Side-chain changes in a minibinder for a Bacteroidota four helix bundle protein

The target was a four helix bundle protein from Bacteroidota.

Target sequence: MEERSVIKSFRDLEVYQFSFEAAMQIFQMTRNFPKDEMYSLTSQIVRSSRSVPANISEGWAKRKFEGVFKQHLIHALGSCAETTTWLDFAQACEYLENESFEKNRENYKRIGMMLNKLHKRWQSF

Starting binder sequence: GKAERALAIDVIIMNINDFVINMPEDEPFTEEHRKELREIVRKQLKANGVKDVPYYLDVFEPLLDRFLANLAAIEAAEQ

Co-folded model of the target and the binder:
Amino acid sequence: MEERSVIKSFRDLEVYQFSFEAAMQIFQMTRNFPKDEMYSLTSQIVRSSRSVPANISEGWAKRKFEGVFKQHLIHALGSCAETTTWLDFAQACEYLENESFEKNRENYKRIGMMLNKLHKRWQSF
Amino acid sequence: GKAERALAIDVIIMNINDFVINMPEDEPFTEEHRKELREIVRKQLKANGVKDVPYYLDVFEPLLDRFLANLAAIEAAEQ
């Protein structure tokens, strides 16, 4: 690892940055969903995808309490699983091209792996 | 003083976590990694305005040892 960014806030965490970008991809994806879904599938997947970085940032603010931080990471993992479920529904309803489904599914698999690693290894001392 | 110590400890803990968390899972922590991390911590302590950088580099070493020991214990308990 040749050069590292300075960690000053939750915004410097790789998992935060990637989960924020993934949530933006979800938002853009849903622009093509039927308007009938505006207050159902669309609202649910947008909410769950945004909950991932939101839990990371909230946990970060409380990170001196290791158990509290890790509990927020568990909630973020739950929101990843929820987002994956909504992606499955969107695919089954034929709202998504296969490429879009696979990309977003892979994003949330990667986020889950990053969250598991952070949850396992983080220490507050 | 007390404010500087709190800042320095936070810098140390943050950089240990960042470095170790981002290592590949199958890669052991080596003396080369320790030297690399120490240099990162030195730069970050200076960048954050810590005056007594040599002292806090001496504080860094046992904190890293404790971090690595705790991680090894966690991994052992999972098996």
């Amino acid at each position: 690892m040749e050069e590292r960014s300075v960690i000053k806030s939750f915004r410097d965490l790789e998992v935060y940055q990637f989960s924020f970008e993934a949530a933006m991809q979800i938002f853009q994806m849903t622009r093509n969903f039927p308007k009938d879904e505006m207050y159902s599938l669309t609202s649910q997947i947008v909410r769950s995808s945004r909950s991932v970085p939101a839990n990371i940032s909230e946990g970060w603010a409380k990170r001196k309490f290791e158990g509290v931080f890790k509990q927020h990471l568990i909630h973020a993992l739950g929101s990843c699983a929820e987002t994956t479920t909504w992606l499955d529904f969107a695919q089954a309803c034929e709202y998504l091209e296969n490429e879009s489904f696979e990309k977003n599914r892979e994003n949330y698999k990667r986020i889950g792996m990053m969250l598991n690693k952070l949850h396992k290894r983080w220490q507050s001392f | 003083g007390k404010a500087e110590r709190a800042l320095a400890i936070d810098v140390i803990i943050m950089n240990i976590n960042d470095f170790v968390i981002n290592m590949p899972e199958d890669e052991p922590f080596t003396e080369e990694h320790r030297k690399e991390l120490r240099e990162i911590v030195r730069k970050q302590l200076k960048a954050n305005g810590v005056k007594d950088v040599p002292y806090y580099l001496d504080v860094f070493e046992p904190l890293l040892d404790r971090f690595l020991a705790n991680l090894a214990a966690i991994e052992a308990a999972e098996q």

All structures and outcomes here were computed, with a prediction rather than an assay deciding each comparison.

1. The change E75D shortened a glutamate in the binder's third helix that rested against target K120. Once it was introduced, the predicted interaction stayed about the same, and the starting sequence remained the working design. D75 formed a salt bridge with K120, and binder I74 also met that lysine, while binder M14 and I21 each gave up a contact. The gains and losses may have cancelled.

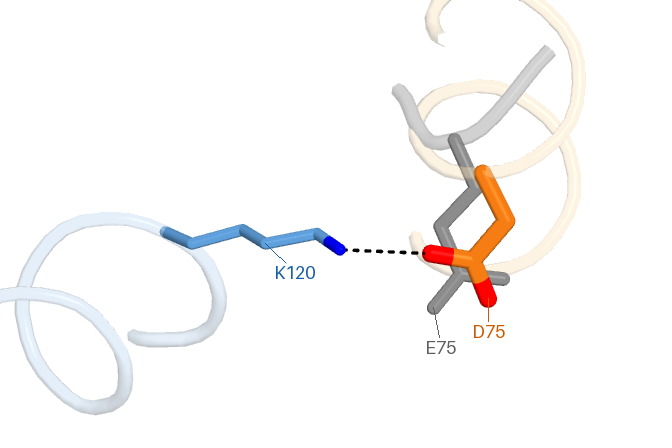
E75D beside target K120, with the old side chain in gray, the new one in orange and the target residue in blue. Each close-up shows one of several predicted models, with close polar atoms joined by dashes; the description keeps to bonds found in a majority of the models.

2. F67S put serine in place of a third-helix phenylalanine that lay against target Q123 and F125 and hydrogen-bonded to Q123 through its backbone. With serine installed, the binder was predicted to be roughly equivalent, and F67 stayed. S67 kept the backbone bond and the F125 contact and added a side-chain hydrogen bond to Q123, perhaps making up for the missing ring.

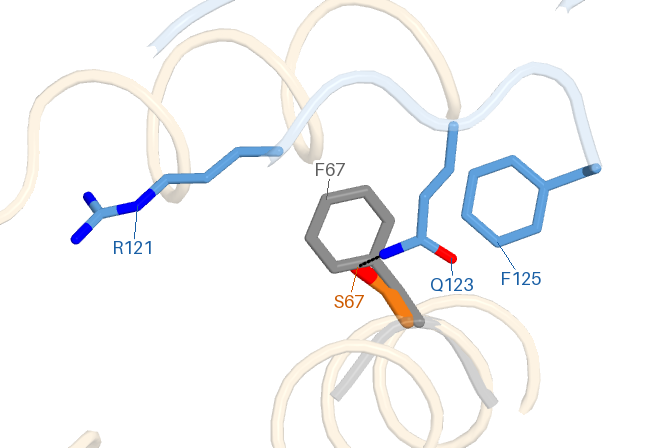
F67S with target R121, Q123 and F125.

3. In the binder's first helix, N17D changed an asparagine that sat against target W122 and hydrogen-bonded to the backbone of Q123. Given this change, the model expected greatly diminished binding, and N17 was retained. The binder could no longer be placed reliably on the target. Aspartate has nearly the same shape as asparagine but is charged and lacks the amide hydrogens, so it probably could not satisfy the same backbone partner.

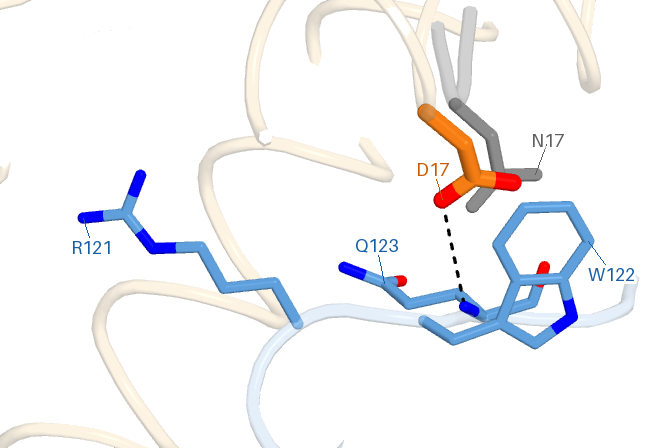
N17D with target R121, W122 and Q123.

4. D18Q replaced the neighbouring aspartate, which formed a salt bridge with target R4 and touched I7. When it entered the working design, predicted binding held steady, so the change was not kept. Q18 still touched I7 and traded the salt bridge for a hydrogen bond to the I7 backbone, apparently an even exchange.

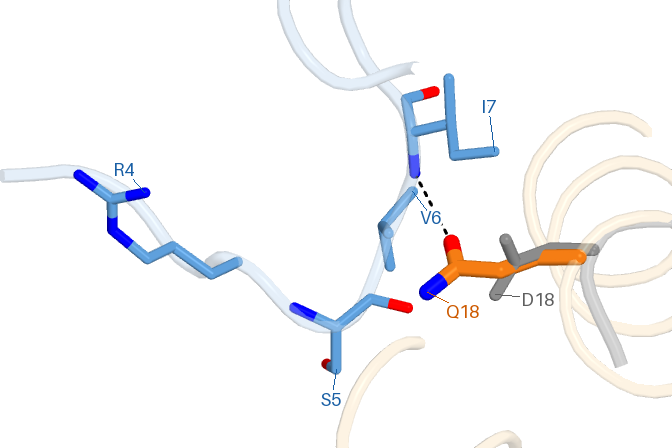
D18Q with target R4, S5, V6 and I7.

5. N17Y and F19W enlarged two first-helix residues together. N17 had engaged target W122 and the Q123 backbone, while F19 had leaned on target R4. Binding of this design was expected to fall far below that of the working design, and both changes were dropped. No dependable bound arrangement emerged. Losing the asparagine was a plausible cause in light of N17D, although the tryptophan could also have contributed.

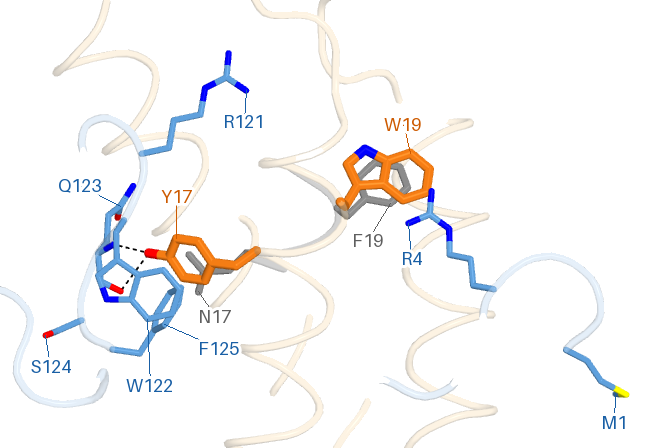
N17Y and F19W with target residues including R4, W122, Q123 and F125.

6. D10A removed a first-helix carboxylate that formed a salt bridge with target R63. Once alanine was introduced, the predicted interaction weakened sharply, and D10 stayed. The model found no convincing way to seat the binder. Alanine cannot pair with arginine's charge, which suggested that the salt bridge helped position the starting design.

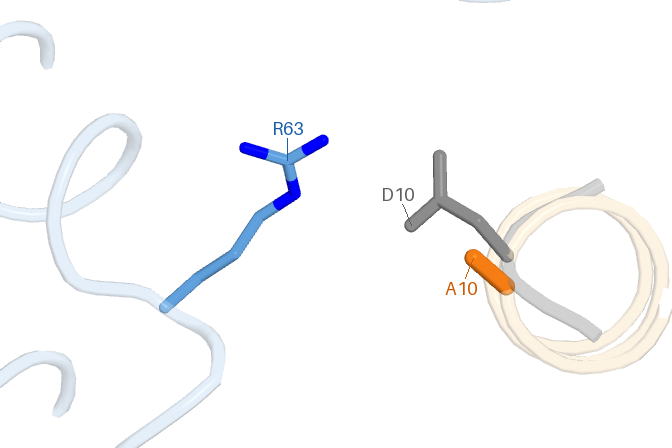
D10A with target R63.

7. N70S shortened a third-helix asparagine that both hydrogen-bonded to target Q123 and packed against it. With serine installed, the design was modelled as an inferior binder and was set aside. S70 kept a hydrogen bond but lost the packing, so the extra reach and surface of asparagine probably mattered along with its polarity.

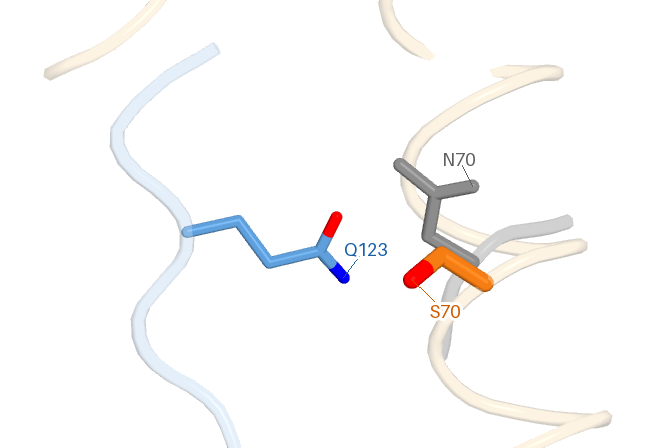
N70S with target Q123.

8. I13G stripped the side chain from a first-helix isoleucine that pressed against target F125. Given glycine here, the model expected greatly improved binding, and this became the working design. G13 only grazed F125, but binder I16 and L63 now packed against the ring, while binder R66 lost touch with it and M14 lost touch with target W122. Glycine usually costs a helix some stability, but here it seemed to make room for F125 to settle among other hydrophobic side chains.

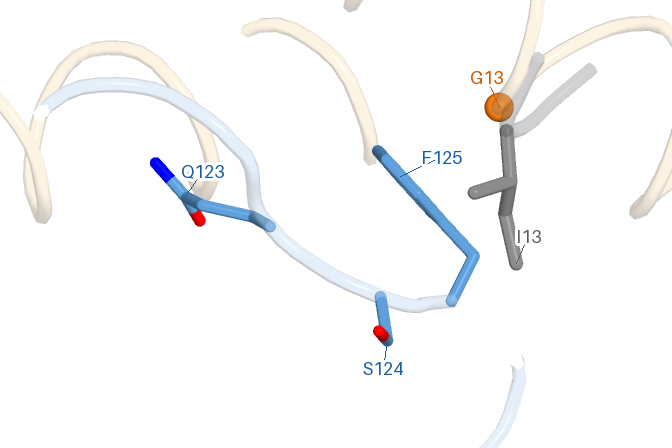
I13G with target Q123, S124 and F125.

9. E25D shortened a glutamate in the loop after the binder's first helix, where it formed a salt bridge with target K120. When it was added to the working design, computed binding held steady, and E25 remained. D25 paired with target K117 and R121 instead. With several positive side chains close together, either acid could apparently find a partner.

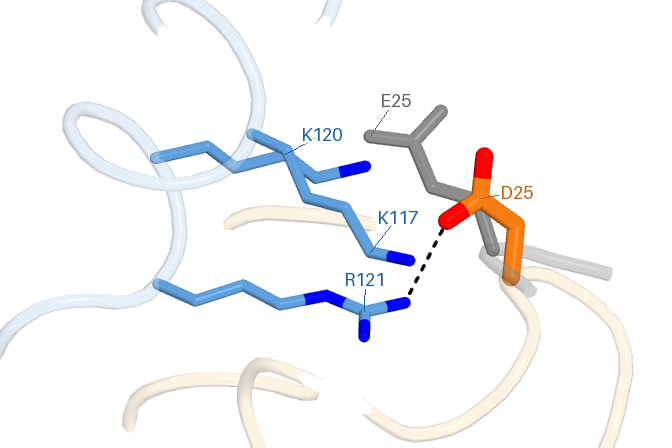
E25D with target K117, K120 and R121.

10. V20W and N22W placed two tryptophans near the end of the first helix. V20 had hydrogen-bonded through its backbone to target R121, and N22 had only brushed target E14 and K117. Binding was expected to decrease relative to the working design, so neither change was kept. W20 preserved the backbone bond and lay against R121, while W22 met E14. Large rings may have been a poor match for these charged neighbours, but the contacts did not reveal which change was responsible.

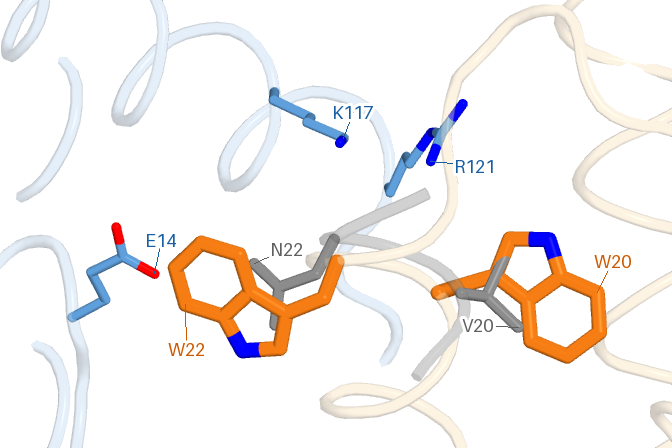
V20W and N22W with target E14, K117 and R121.

11. F19Y added a hydroxyl to a first-helix ring that by now made only glancing contact with target R4. Once it was introduced, the modelled interaction persisted essentially unaltered, and F19 stayed. Y19 had no lasting contact with the target, which suggested that this position contributed little to the interface.

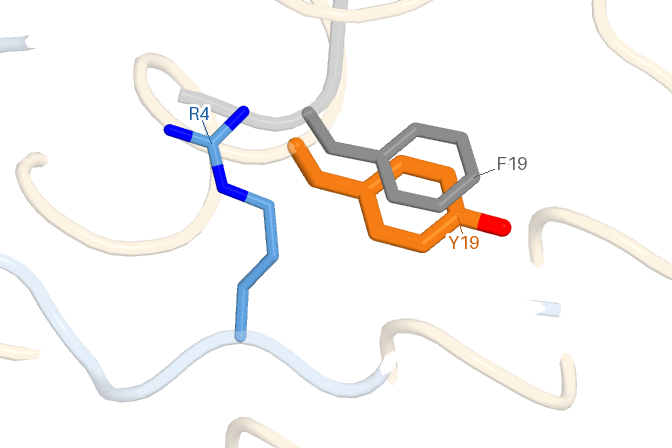
F19Y with target R4.

12. F67Y added a hydroxyl to the third-helix ring that lay against target Q123 and F125. With tyrosine installed, the design was predicted to be a superior binder and became the working design, now carrying I13G and F67Y. Y67 preserved the packing and its own backbone bond to Q123, and gained a hydrogen bond to the backbone of target R121. The likely benefit was a new polar anchor that came without sacrificing the ring's fit.

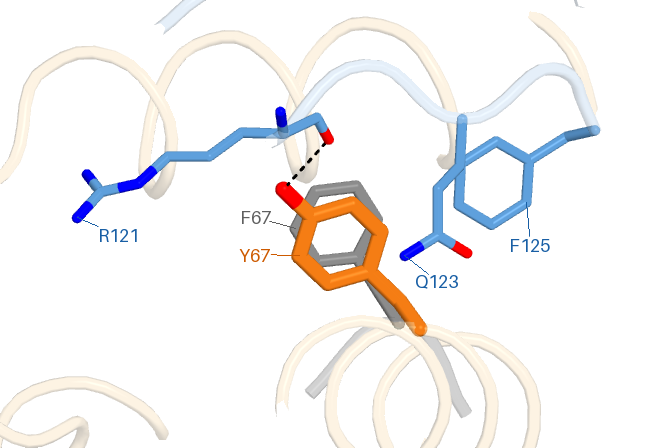
F67Y with target R121, Q123 and F125.

13. M14L exchanged a flexible first-helix methionine for branched leucine. M14 had touched target I7 and W60, as well as W122 in some predictions. Given leucine, the model expected essentially unaltered binding, and M14 was retained. L14 reached I7 and W60 but not W122, so covering the first two with a hydrophobic side chain seemed sufficient.

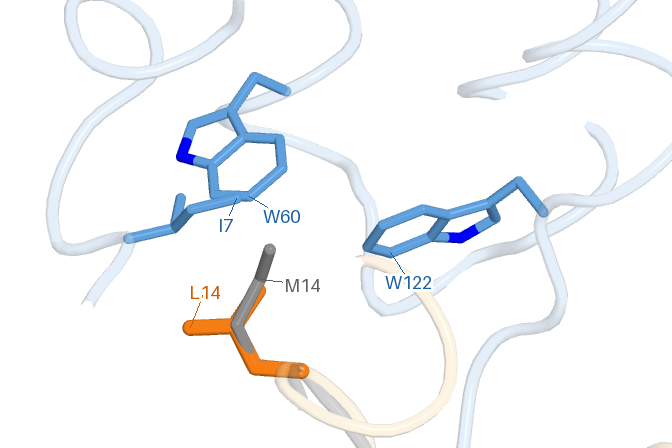
M14L with target I7, W60 and W122.

14. The loop change E25D was tried again, now in the design containing Y67, where E25 rested against target K117. When it was introduced, predicted binding held steady, and the working design kept its glutamate. D25 again formed salt bridges with target K117 and R121. Such pairs compete with water and often yield little net gain, which may have been the case here.

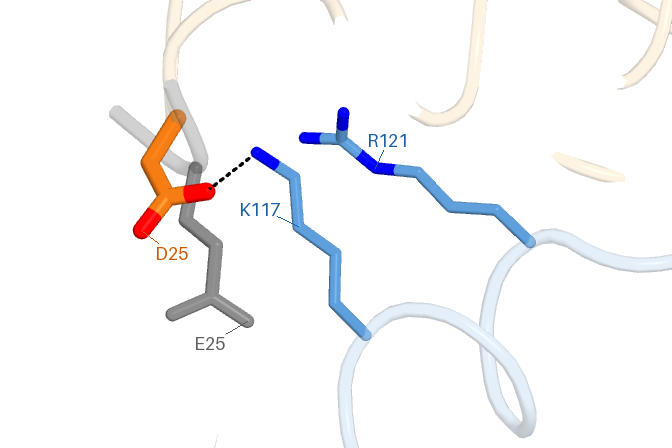
E25D with target K117 and R121.

15. Y67Q replaced the third-helix tyrosine, which packed against target Q123 and F125 and hydrogen-bonded to Q123 and the R121 backbone. Binding was expected to decrease steeply relative to the working design, and Y67 stayed. Q67 made the same set of contacts, while binder E75 left target K120 and binder I21 gained a backbone bond to R121. These contacts did not explain so large a drop. A rigid ring may have held them better, although serine had matched phenylalanine here before I13G was adopted.

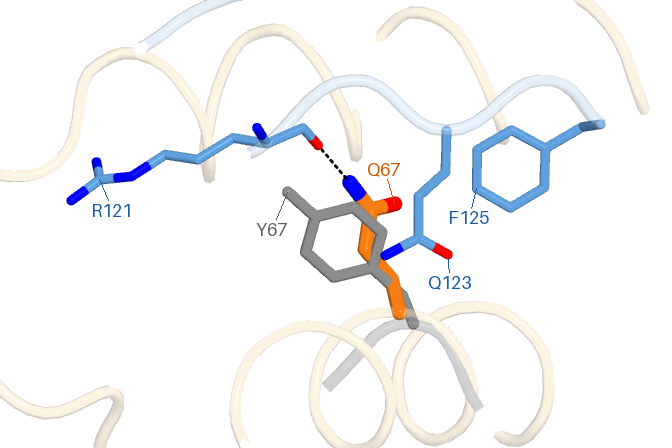
Y67Q with target R121, Q123 and F125.

16. I21T and N22Q changed adjacent residues at the end of the first helix. I21 had nestled against target L118, R121 and W122, with a backbone hydrogen bond to K117, while N22 had skimmed target E14 and K117. Once both were introduced, the predicted interaction weakened greatly, and the pair was discarded. T21 kept the packing partners but lost the K117 bond, and Q22 hardly reached the target. Elsewhere, binder D10 gained a salt bridge to target K64, and binder E75 left target K120. A smaller, polar residue in a hydrophobic spot was a plausible cause, though I21T was never tested alone.

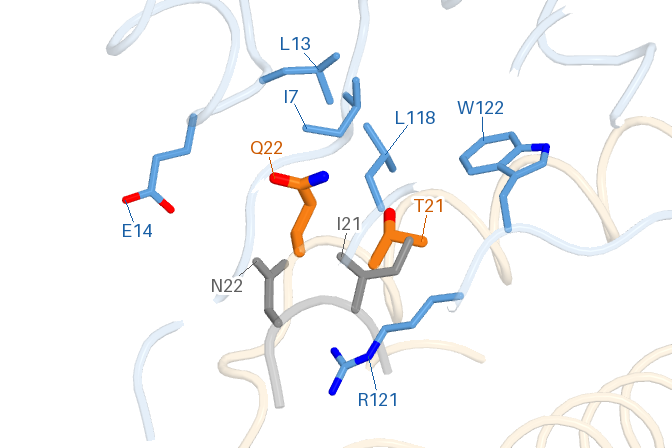
I21T and N22Q with target I7, L13, E14, L118, R121 and W122.

17. D18M and N22R came together in the first helix. D18 no longer had a consistent target contact, and N22 lay just within reach of target E14 and K117. Given the pair, the model expected improved binding, and both joined the working design. M18 packed against target I7 and L13, while R22 lay against target R4 despite their shared positive charge. The added hydrophobic packing may have outweighed that repulsion, but neither change could be credited separately.

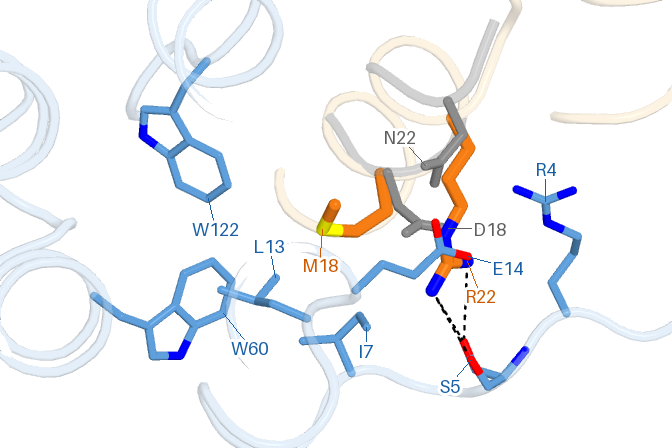
D18M and N22R with target residues including R4, I7, L13 and E14.

18. N17M put a nonpolar side chain in place of the first-helix asparagine that touched target W122 and bonded to the Q123 backbone. With methionine installed, the binder was predicted to be far inferior, and N17 remained. M17 packed against target W122, Q123 and F125 but made no hydrogen bond. Binder M14 gained contact with W122 as I21 lost it, and binder M18 slipped off target L13. Taken with the aspartate and tyrosine designs, this pointed to a need for a compact, neutral hydrogen-bonding group.

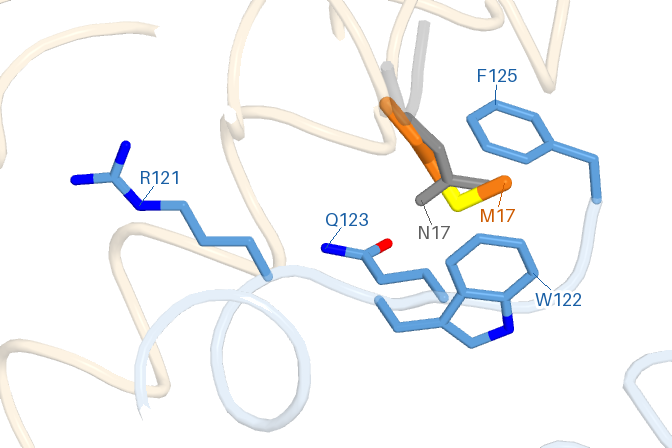
N17M with target R121, W122, Q123 and F125.

19. R22F replaced the first-helix arginine lying against target R4, and L37K changed a second-helix leucine that had no regular target contact. Binding of this design was expected to fall far below that of the working design, and neither change was kept. F22 still touched R4, and K37 stayed out of the interface. Binder M18 lost target L13 and binder E25 lost target K117, though binder I21 gained a backbone bond to target R121. Phenylalanine may have shifted the end of the helix, or lysine may have disturbed the binder's own packing.

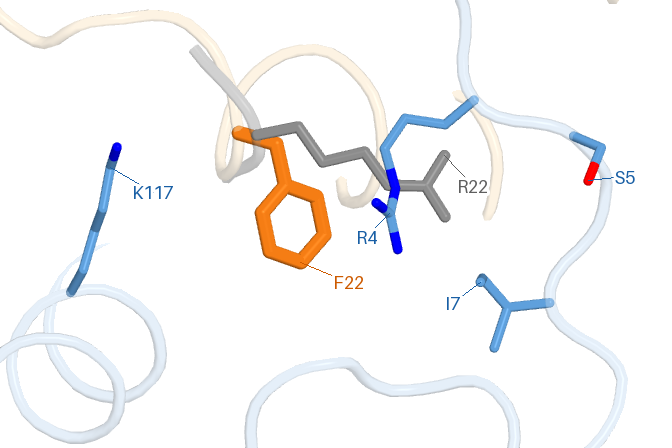
R22F with target R4, S5, I7 and K117.

The best design overall was design 17, which carried I13G, D18M, N22R and F67Y. It was predicted to bind far better than the start, and its interface was modelled with confidence.

Final binder sequence: GKAERALAIDVIGMNINMFVIRMPEDEPFTEEHRKELREIVRKQLKANGVKDVPYYLDVFEPLLDRYLANLAAIEAAEQ

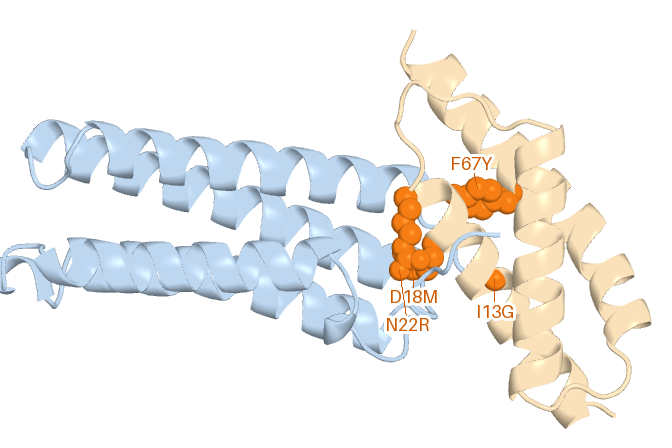
The whole final complex, with the target in pale blue, the binder in pale orange and the side chains that differ from the start as orange spheres.

The predictions favored a binder whose first and third helices gripped the target from K117 to F125. Binder position 17 called for asparagine, bonded to the target's Q123 backbone, and position 67 did best with tyrosine, which combined ring packing with a bond to the target's R121 backbone. Glycine at binder position 13 appeared to let target F125 reach binder I16 and L63. Asparagine was preferred to serine at position 70, beside target Q123, and the starting design depended on an aspartate at position 10, opposite target R63.

Hydrophobic binder side chains covered much of the remaining site: methionine or leucine at 14 against target I7 and W60, methionine at 18 against I7 and L13, and isoleucine at 21 against R121 and W122. Support for M18, I21 and R22 came only from paired changes. Conservative swaps at binder positions 19, 25 and 75 made little predicted difference, even when they added salt bridges. The predictions argued against replacing N17, removing the acid at 10, keeping a bulky isoleucine at 13 or using glutamine at 67, and against the pairs V20W with N22W, I21T with N22Q, and R22F with L37K.